# Side-chain replacements in a minibinder against a YubB ferredoxin-like protein

A protein surface that mixes hydrophobic side chains, charged groups and exposed backbone poses a chemical problem: a binder must cover the nonpolar parts while supplying partners for the polar groups it takes out of water. The target here, a YubB ferredoxin-like domain-containing protein from Actinomycetes (possibly one domain of it), presents such a surface across helices and loops.

Target sequence: MGYTTEFKGRVRVGPPLNSHEIHYLTRFASTRRMNRRNGPYYCGTGFAGQDHEPDIVDYSRPPAGQPSLWCQWTPTEDGHALEWNGAEKFYDPVEWMAYLIDTFLRPGATVQQEMVARVPAADGGGWYAPEFAFFTCDHVLNGEILAQGEEFDDRWTLRVTDNVVERLEGHHREPYAGS

Starting binder sequence: MENRKETREERIERIRKKIEMLREAGKFSKMKLAYLKKNGIGTEEDLQMFEGRAEYYEKEEKEFEKELAKAQ

A model of the two together, with the target as the first chain:
Amino acid sequence: MGYTTEFKGRVRVGPPLNSHEIHYLTRFASTRRMNRRNGPYYCGTGFAGQDHEPDIVDYSRPPAGQPSLWCQWTPTEDGHALEWNGAEKFYDPVEWMAYLIDTFLRPGATVQQEMVARVPAADGGGWYAPEFAFFTCDHVLNGEILAQGEEFDDRWTLRVTDNVVERLEGHHREPYAGS
Amino acid sequence: MENRKETREERIERIRKKIEMLREAGKFSKMKLAYLKKNGIGTEEDLQMFEGRAEYYEKEEKEFEKELAKAQ
């Protein structure tokens, strides 16, 4: 038996995600993040709970650097934001938001550094998955997501300010209702 | 965090960091465009996206260089 926190709101992405980024990140959010021979970015066939795929090293542990087995932050259809995908038992939501920003999205992201290192080497081959060929790594994220755990007083806010992720006690809402 | 007025030196440093970020974003956009063209991959829309980003960042870099000159 686990613990479900509900999330309301969005973290905006600017410039918006392109179709390649949306497709990849949607698959990433819908697949179990387990240690695989094909590396930490590999999504396999995309079917959650597949423990028969031949590249799986450890289905019960994520690769180094990934906080847990499920990232439940997924792009909106139009690519303008990230939001909760609605699945129960989202553990480490703060760490996962930071991971997505630092790995895939911000200037200086890990995949950007990896792409730069390979392209200047002039070996002609890209190491990265075909999806990363179209990643821009120039996104700046901003917004608040309100978190409500199963216990009434378990309320907090995930705030992202220019790609910096923080957890804040309580709910910090836009003041439009209190005008 | 402190809600205080930005000093002149803090403003200059912020502008310098913005210029560095814009320059790096422009370089990466150009590198991606060149890579896609060299390997014959991506749609015309994909190429236009990276070309547009490169042009935007170059323009913004020049604008912030002017702001830096005014602030100094």

The 72-residue binder meets the target with two helices joined by a loop. All structures and binding effects described here come from computation, not experiment. Each candidate is compared with the parent, the best design up to that point. Target residues are identified as such, and all others belong to the binder.

## Side chains along both helices

The first candidate changes Tyr35 to Leu and Glu51 to Ala. Tyr35 only grazes target Gly126, and Glu51 has no stable contact. The pair is predicted to boost binding and is carried forward. Leu35 and its neighbor Leu36 now rest against target Trp127, while Ala51 stays clear of the target. Better nonpolar contact with the indole ring is a plausible cause, although neither replacement is tested alone.

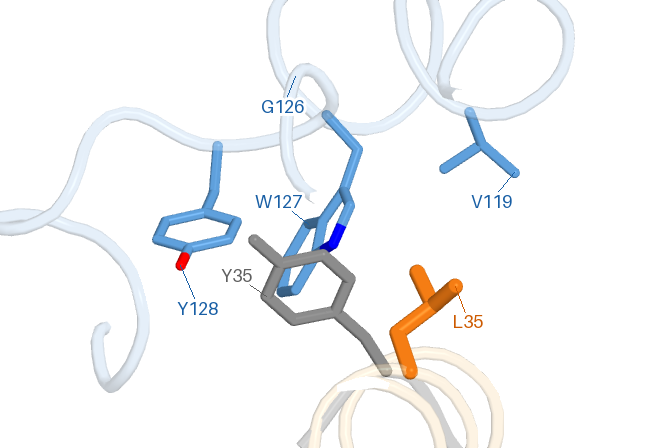
Tyr35 to Leu near target Gly126 and Trp127, with the old side chain gray, the new one orange and target residues blue. Only one of the repeated predictions is pictured each time, with dashes for its possible hydrogen bonds; only those that persist from model to model count as bonds in the text.

Next come Asn39 to Leu, Ile41 to Ala and Phe50 to Ile. Asn39 skims the target around Gly124 and Trp127, Ile41 lies against target Tyr128 and Phe134, and Phe50 covers target Phe134 and Thr136. This combination is predicted to be very harmful. Leu39 finds no partner, Ala41 hardly reaches Phe134, and Ile50 loses Thr136. Smaller side chains probably leave this patch poorly covered, but the blame cannot be assigned to one replacement.

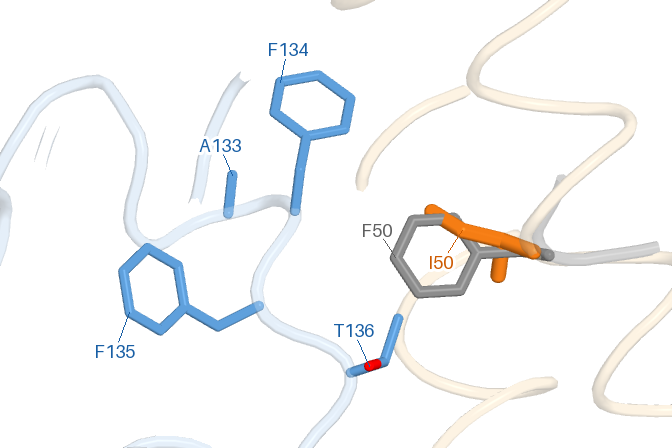
Phe50 to Ile beside target Phe134 and Thr136.

Ala25, which has no steady contact, is then changed to Ser. The replacement is predicted to be helpful and joins the parent. Ser25 lightly touches target Pro107 and Asp138, and Phe28 gains contact with target Met115 and Cys137. A small hydroxyl may suit this partly polar edge, though such light contacts do not fully explain the gain.

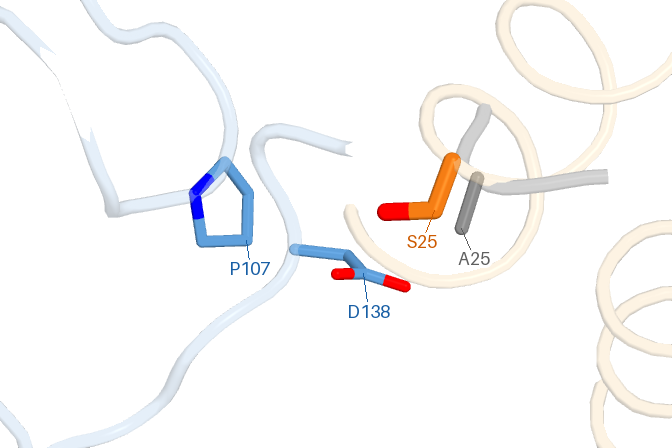
Ala25 to Ser near target Pro107 and Asp138.

Another candidate combines Lys32 to Val with Leu35 to Ala. Both old residues contact target Trp127, and Lys32 also hydrogen-bonds to the backbone of target Phe132, Ala133 and Phe135. Predicted binding diminishes sharply. Ala35 still reaches Trp127, but Val32 only brushes Ala133. The likely cost is that valine cannot donate side-chain hydrogen bonds and nothing takes over that role.

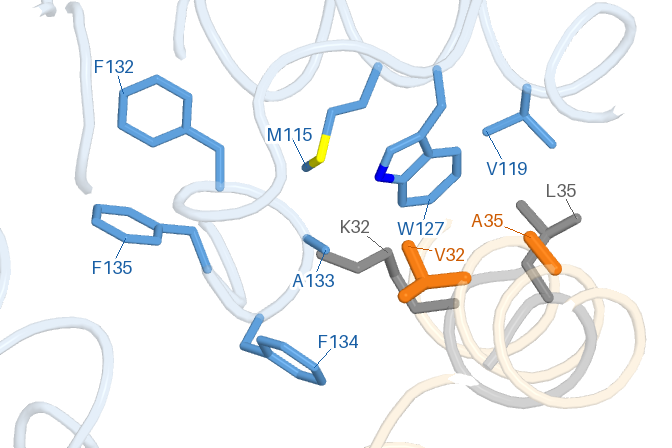
Lys32 to Val and Leu35 to Ala, with target Trp127 and Phe132 through Phe135.

## The binder's N-terminal end

Lys5, in the opening loop and without target contacts, is changed to Gly. This is predicted to be harmless but brings no gain, so the parent stands. Gly5 is equally remote from the interface.

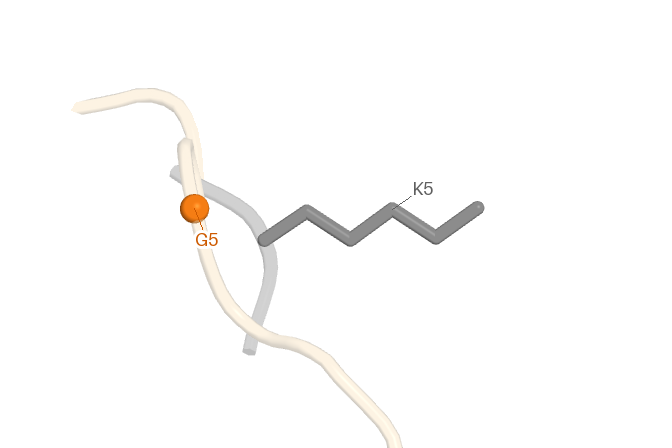
Lys5 to Gly, with the old binder laid onto the new pose and no target residue close enough to draw.

Arg11 to Gln removes a charge from the first helix, at a position that also lacks a target partner. Predicted binding is essentially unchanged, and the replacement is not kept. Gln11 makes no contact either, which suggests that this charge matters little to the interface.

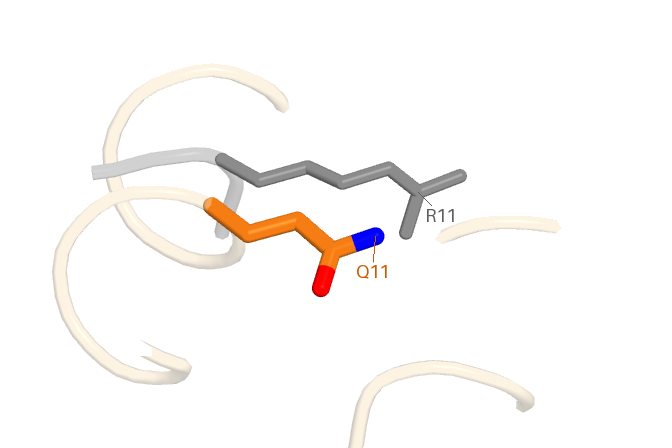
Arg11 to Gln, with no target residue close enough to draw.

## The target backbone around Ala133

Lys32 to Ala is tried together with Asn39 to Glu and Tyr57 to His. In the parent, Lys32 bonds to the target backbone, Asn39 grazes target Trp127, and Tyr57 hydrogen-bonds to target Asp138. The set is predicted to diminish binding. His57 preserves the bond to Asp138 and Glu39 skims target Gly126, but Ala32 makes no steady contact. The missing backbone bonds are a likely contributor, though the other replacements may share the cost.

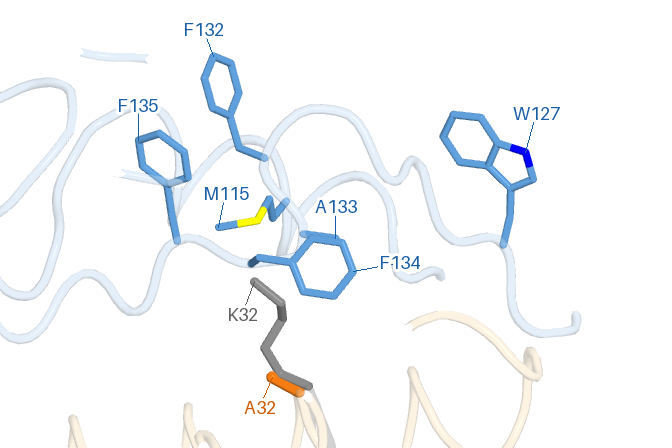
Lys32 to Ala opposite target Phe132, Ala133 and Phe135.

A different candidate joins Lys32 to Ala with Glu13 to Val and Leu36 to His. Besides the backbone-bonding lysine, it replaces a glutamate with no target contact and a leucine that lies against target Phe134. The combination is predicted to be harmless, and the parent is retained. Ala32 only brushes target Trp127 and Val13 touches nothing, but His36 hydrogen-bonds to the backbone of target Ala133 while keeping contact with Phe134. Histidine may therefore compensate for lysine, implying that this backbone can be served from either position.

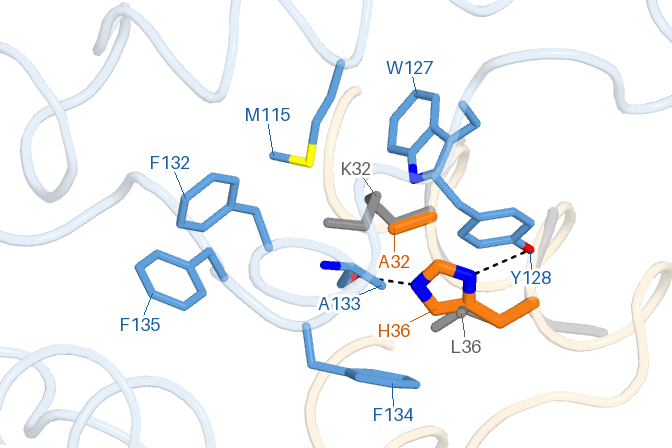
Lys32 to Ala and Leu36 to His around target Ala133 and Phe134.

## Polar side chains of the second helix

Asp46 to Leu alters a residue that hydrogen-bonds to target His20 and also contacts target Phe134. By itself, this replacement is predicted to be very harmful. Leu46 still meets Phe134 but loses His20. Although leucine is similar in size to aspartate, it cannot accept a hydrogen bond, which probably accounts for the loss.

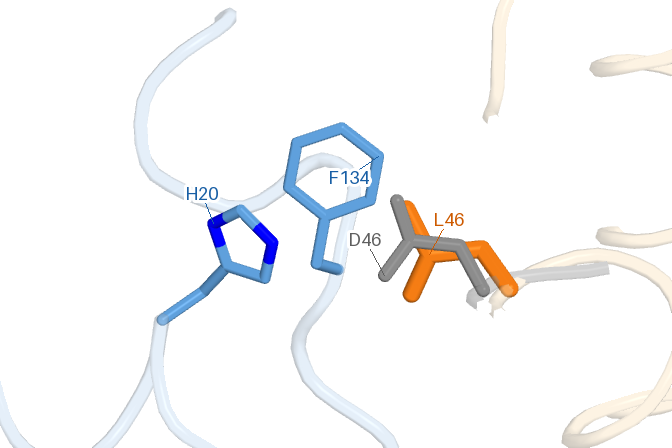
Asp46 to Leu beside target His20 and Phe134.

The next candidate carries Asn39 to Asp, Arg53 to His and Tyr57 to Phe. Asn39 is at the margin of target Trp127. Arg53 lies against target Pro15, hydrogen-bonds to target Thr136 and forms a salt bridge with target Asp138, to which Tyr57 also bonds. Together the replacements are predicted to diminish binding severely. The complex cannot be modelled reliably, so the new contacts are unknown. Removing both the guanidinium and the hydroxyl plausibly leaves Asp138 without partners.

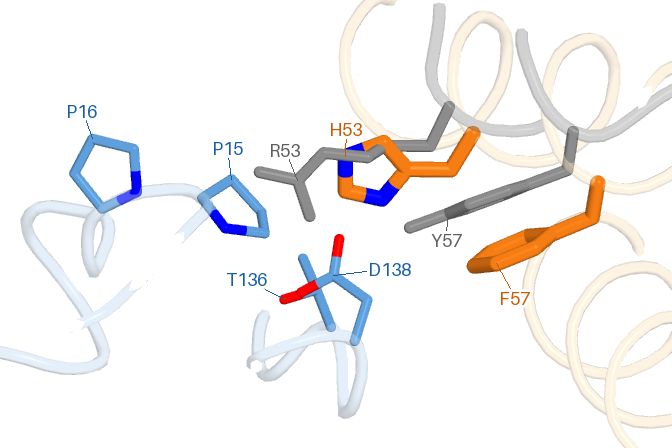
Arg53 to His and Tyr57 to Phe, with target Pro15, Thr136 and Asp138.

Arg53 to Thr changes only the arginine that spans target Pro15, Thr136 and Asp138. The predicted harm is large, and again no dependable binding geometry emerges. Threonine is polar but short and uncharged, so arginine's reach, its charge or both appear necessary.

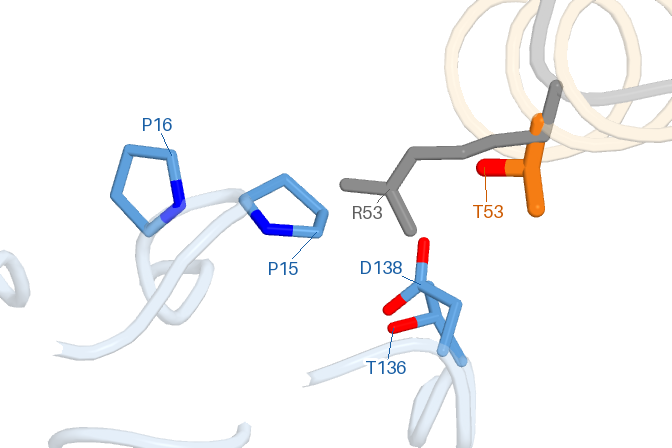
Arg53 to Thr opposite target Pro15, Thr136 and Asp138.

## The first helix and the connecting loop

Lys5 to Gly returns alongside Glu24 to Ile and Leu36 to Asn. Lys5 is away from the target, Glu24 grazes target Gln112, and Leu36 contacts target Phe134. This candidate is predicted to boost binding and becomes the parent. Asn36 hydrogen-bonds to the backbone of target Ala133, and Ile24 lightly touches target Gly108 and Gln112. Meanwhile, Leu35 loses target Trp127 and Lys32 gives up its bond to target Phe135. The new backbone bond is an attractive explanation, and Gly5 alone was neutral, but Ile24 may also contribute.

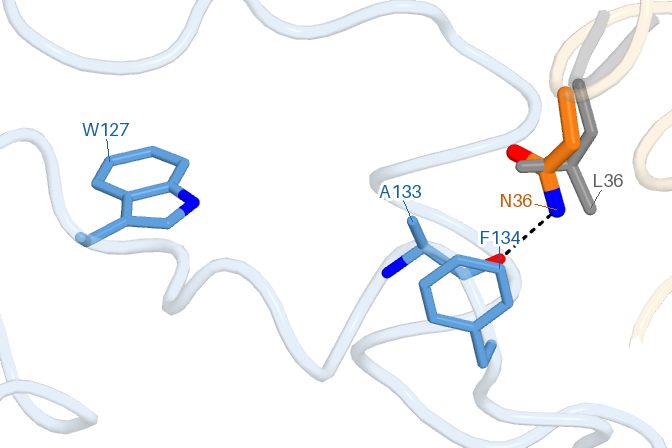
Leu36 to Asn near target Ala133 and Phe134.

Phe28 to Trp enlarges a ring that nestles among target Gln112, Met115, Val116, Thr136 and Cys137. The replacement is predicted to be harmless, without an advantage that would carry it forward. Trp28 keeps these contacts and adds hydrogen bonding to the backbone of target Phe135 and Thr136, while Lys32 loses its bond to target Ala133. Gain and loss may cancel.

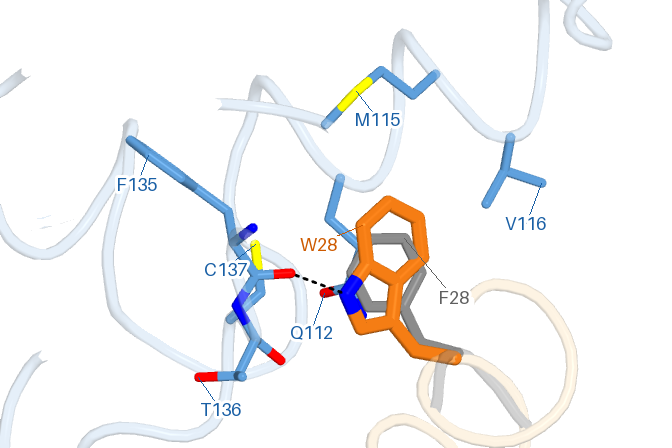
Phe28 to Trp among target Gln112, Met115, Val116, Thr136 and Cys137.

Glu2 to Lys, Met21 to Lys and Ser25 to Val are then made together. Glu2 has no target partner, Met21 rests on target Pro107, and Ser25 skims target Pro107, Cys137 and Asp138. Predicted binding hardly moves, and the parent stays. Neither new lysine engages the target, but Val25 sits more firmly against Pro107 and Asp138, perhaps making up for the methionine.

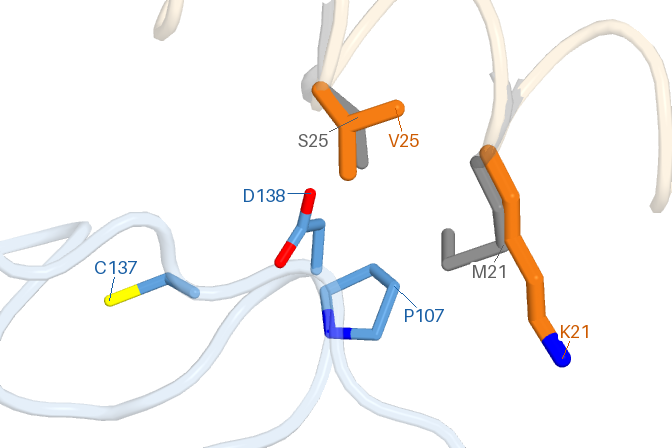
Ser25 to Val and Met21 to Lys near target Pro107 and Asp138.

Arg14 to Asn is paired with Ile41 to Arg. Arg14 lies outside the interface, whereas Ile41 contacts target Phe134 from the connecting loop. The pair is predicted to be neutral and is not adopted. Asn14 remains free, while Arg41 trades Phe134 for contact with target Ala133 and a salt bridge to target Asp123. That bridge may only repay the lost nonpolar contact.

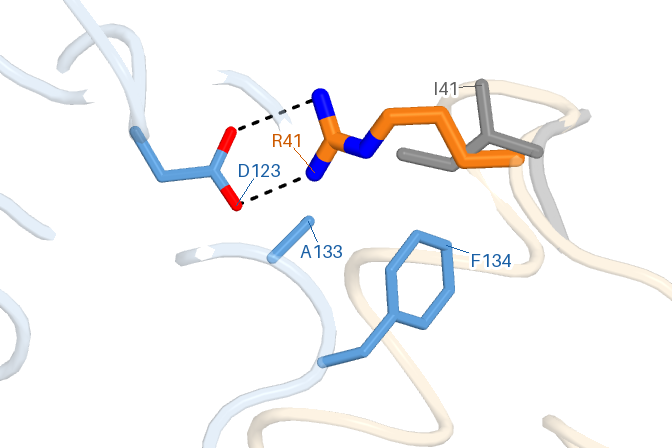
Ile41 to Arg, with target Asp123, Ala133 and Phe134.

## The target segment from Phe134 to Asp138

One candidate combines Arg14 to Phe with Tyr57 to Ile. Arg14 has no target contact, and Tyr57 both touches and hydrogen-bonds to target Asp138. The result is predicted to be strongly harmful. Phe14 stays off the interface, and Ile57 touches Asp138 without bonding to it. A purely nonpolar group against a carboxylate is the likelier cause, although an effect of Phe14 cannot be excluded.

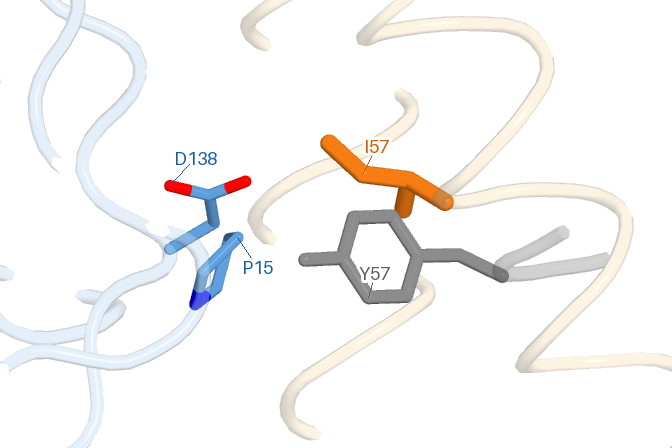
Tyr57 to Ile near target Pro15 and Asp138.

Lys32 to Arg is tested with Phe50 to Tyr. Lys32 contacts target Met115 and bonds to the backbone of target Phe132 and Ala133, while Phe50 covers target Phe134 and Thr136. These replacements are predicted to diminish binding. Arg32 retains only Ala133, and Tyr50 keeps the ring contacts while adding hydrogen bonds to the target backbone from Ala133 to Phe135. The contacts do not clearly explain the decline, though arginine may fit less well or the hydroxyl may be costly to bury.

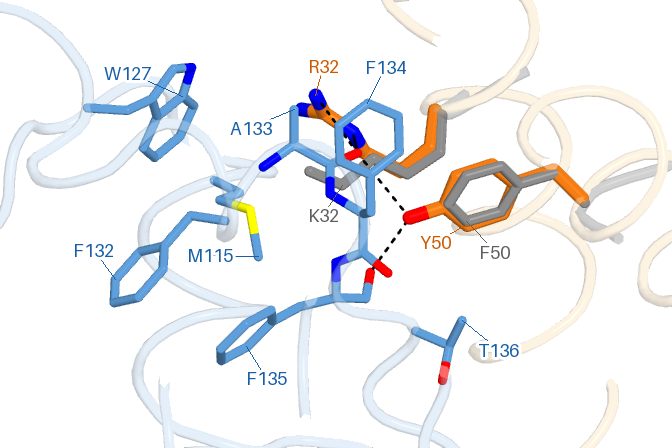
Phe50 to Tyr and Lys32 to Arg along target Phe132 through Thr136.

Arg53 to Ile places a hydrocarbon where the parent contacts target Pro15 and bonds to target Thr136 and Asp138. A steep fall in binding is predicted, and the binder cannot be placed with confidence. As with threonine and histidine, the probable defect is the absence of a long, positively charged side chain.

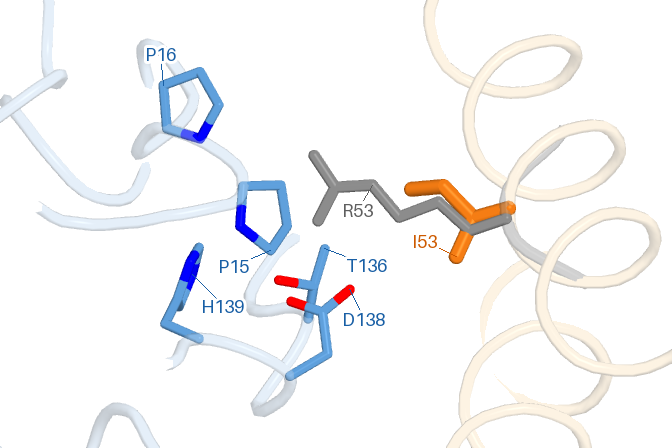
Arg53 to Ile near target Pro15, Thr136 and Asp138, with the variant laid onto the earlier design's pose.

## The resulting design and what the site favors

The best design carries Lys5 to Gly, Glu24 to Ile, Ala25 to Ser, Tyr35 to Leu, Leu36 to Asn and Glu51 to Ala. It is predicted to bind far better than the starting binder, and its interface is modelled with confidence.

Final binder sequence: MENRGETREERIERIRKKIEMLRISGKFSKMKLALNKKNGIGTEEDLQMFAGRAEYYEKEEKEFEKELAKAQ

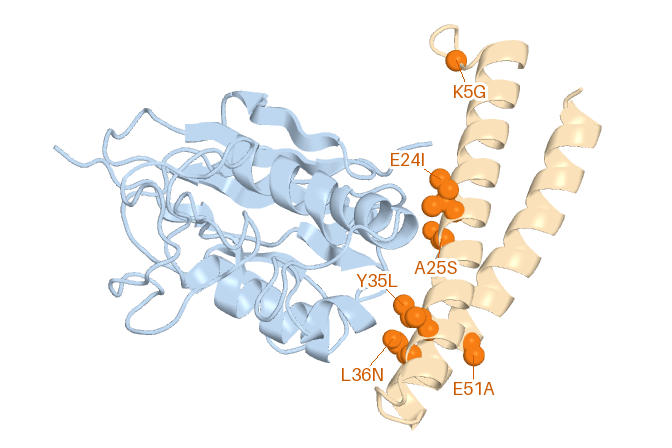
The whole final complex, with the target pale blue, the binder pale orange and side chains that differ from the start as orange spheres.

The predictions favor a polar framework on the second helix. Single replacements give the clearest support to Arg53, facing target Thr136 and Asp138, and to Asp46, facing target His20. Combined replacements also point to a hydrogen-bond donor at position 57, preferably Tyr, for target Asp138.

On the first helix, the favored arrangement supplies donors to the target backbone around Ala133, here Lys32 and Asn36. Position 28 accepts Phe or Trp against target Met115 and Val116, and Ser is preferred to Ala at position 25. Phe50 over target Phe134 and Thr136 appears worth keeping, while the N-terminal end and position 41 seem more permissive.

The predictions argue against shortening Arg53, making position 46 or 57 purely nonpolar, removing Lys32 without another donor nearby, and shrinking positions 41 and 50 together. Extra hydrogen bonds or salt bridges bring no assured gain when they displace existing contacts.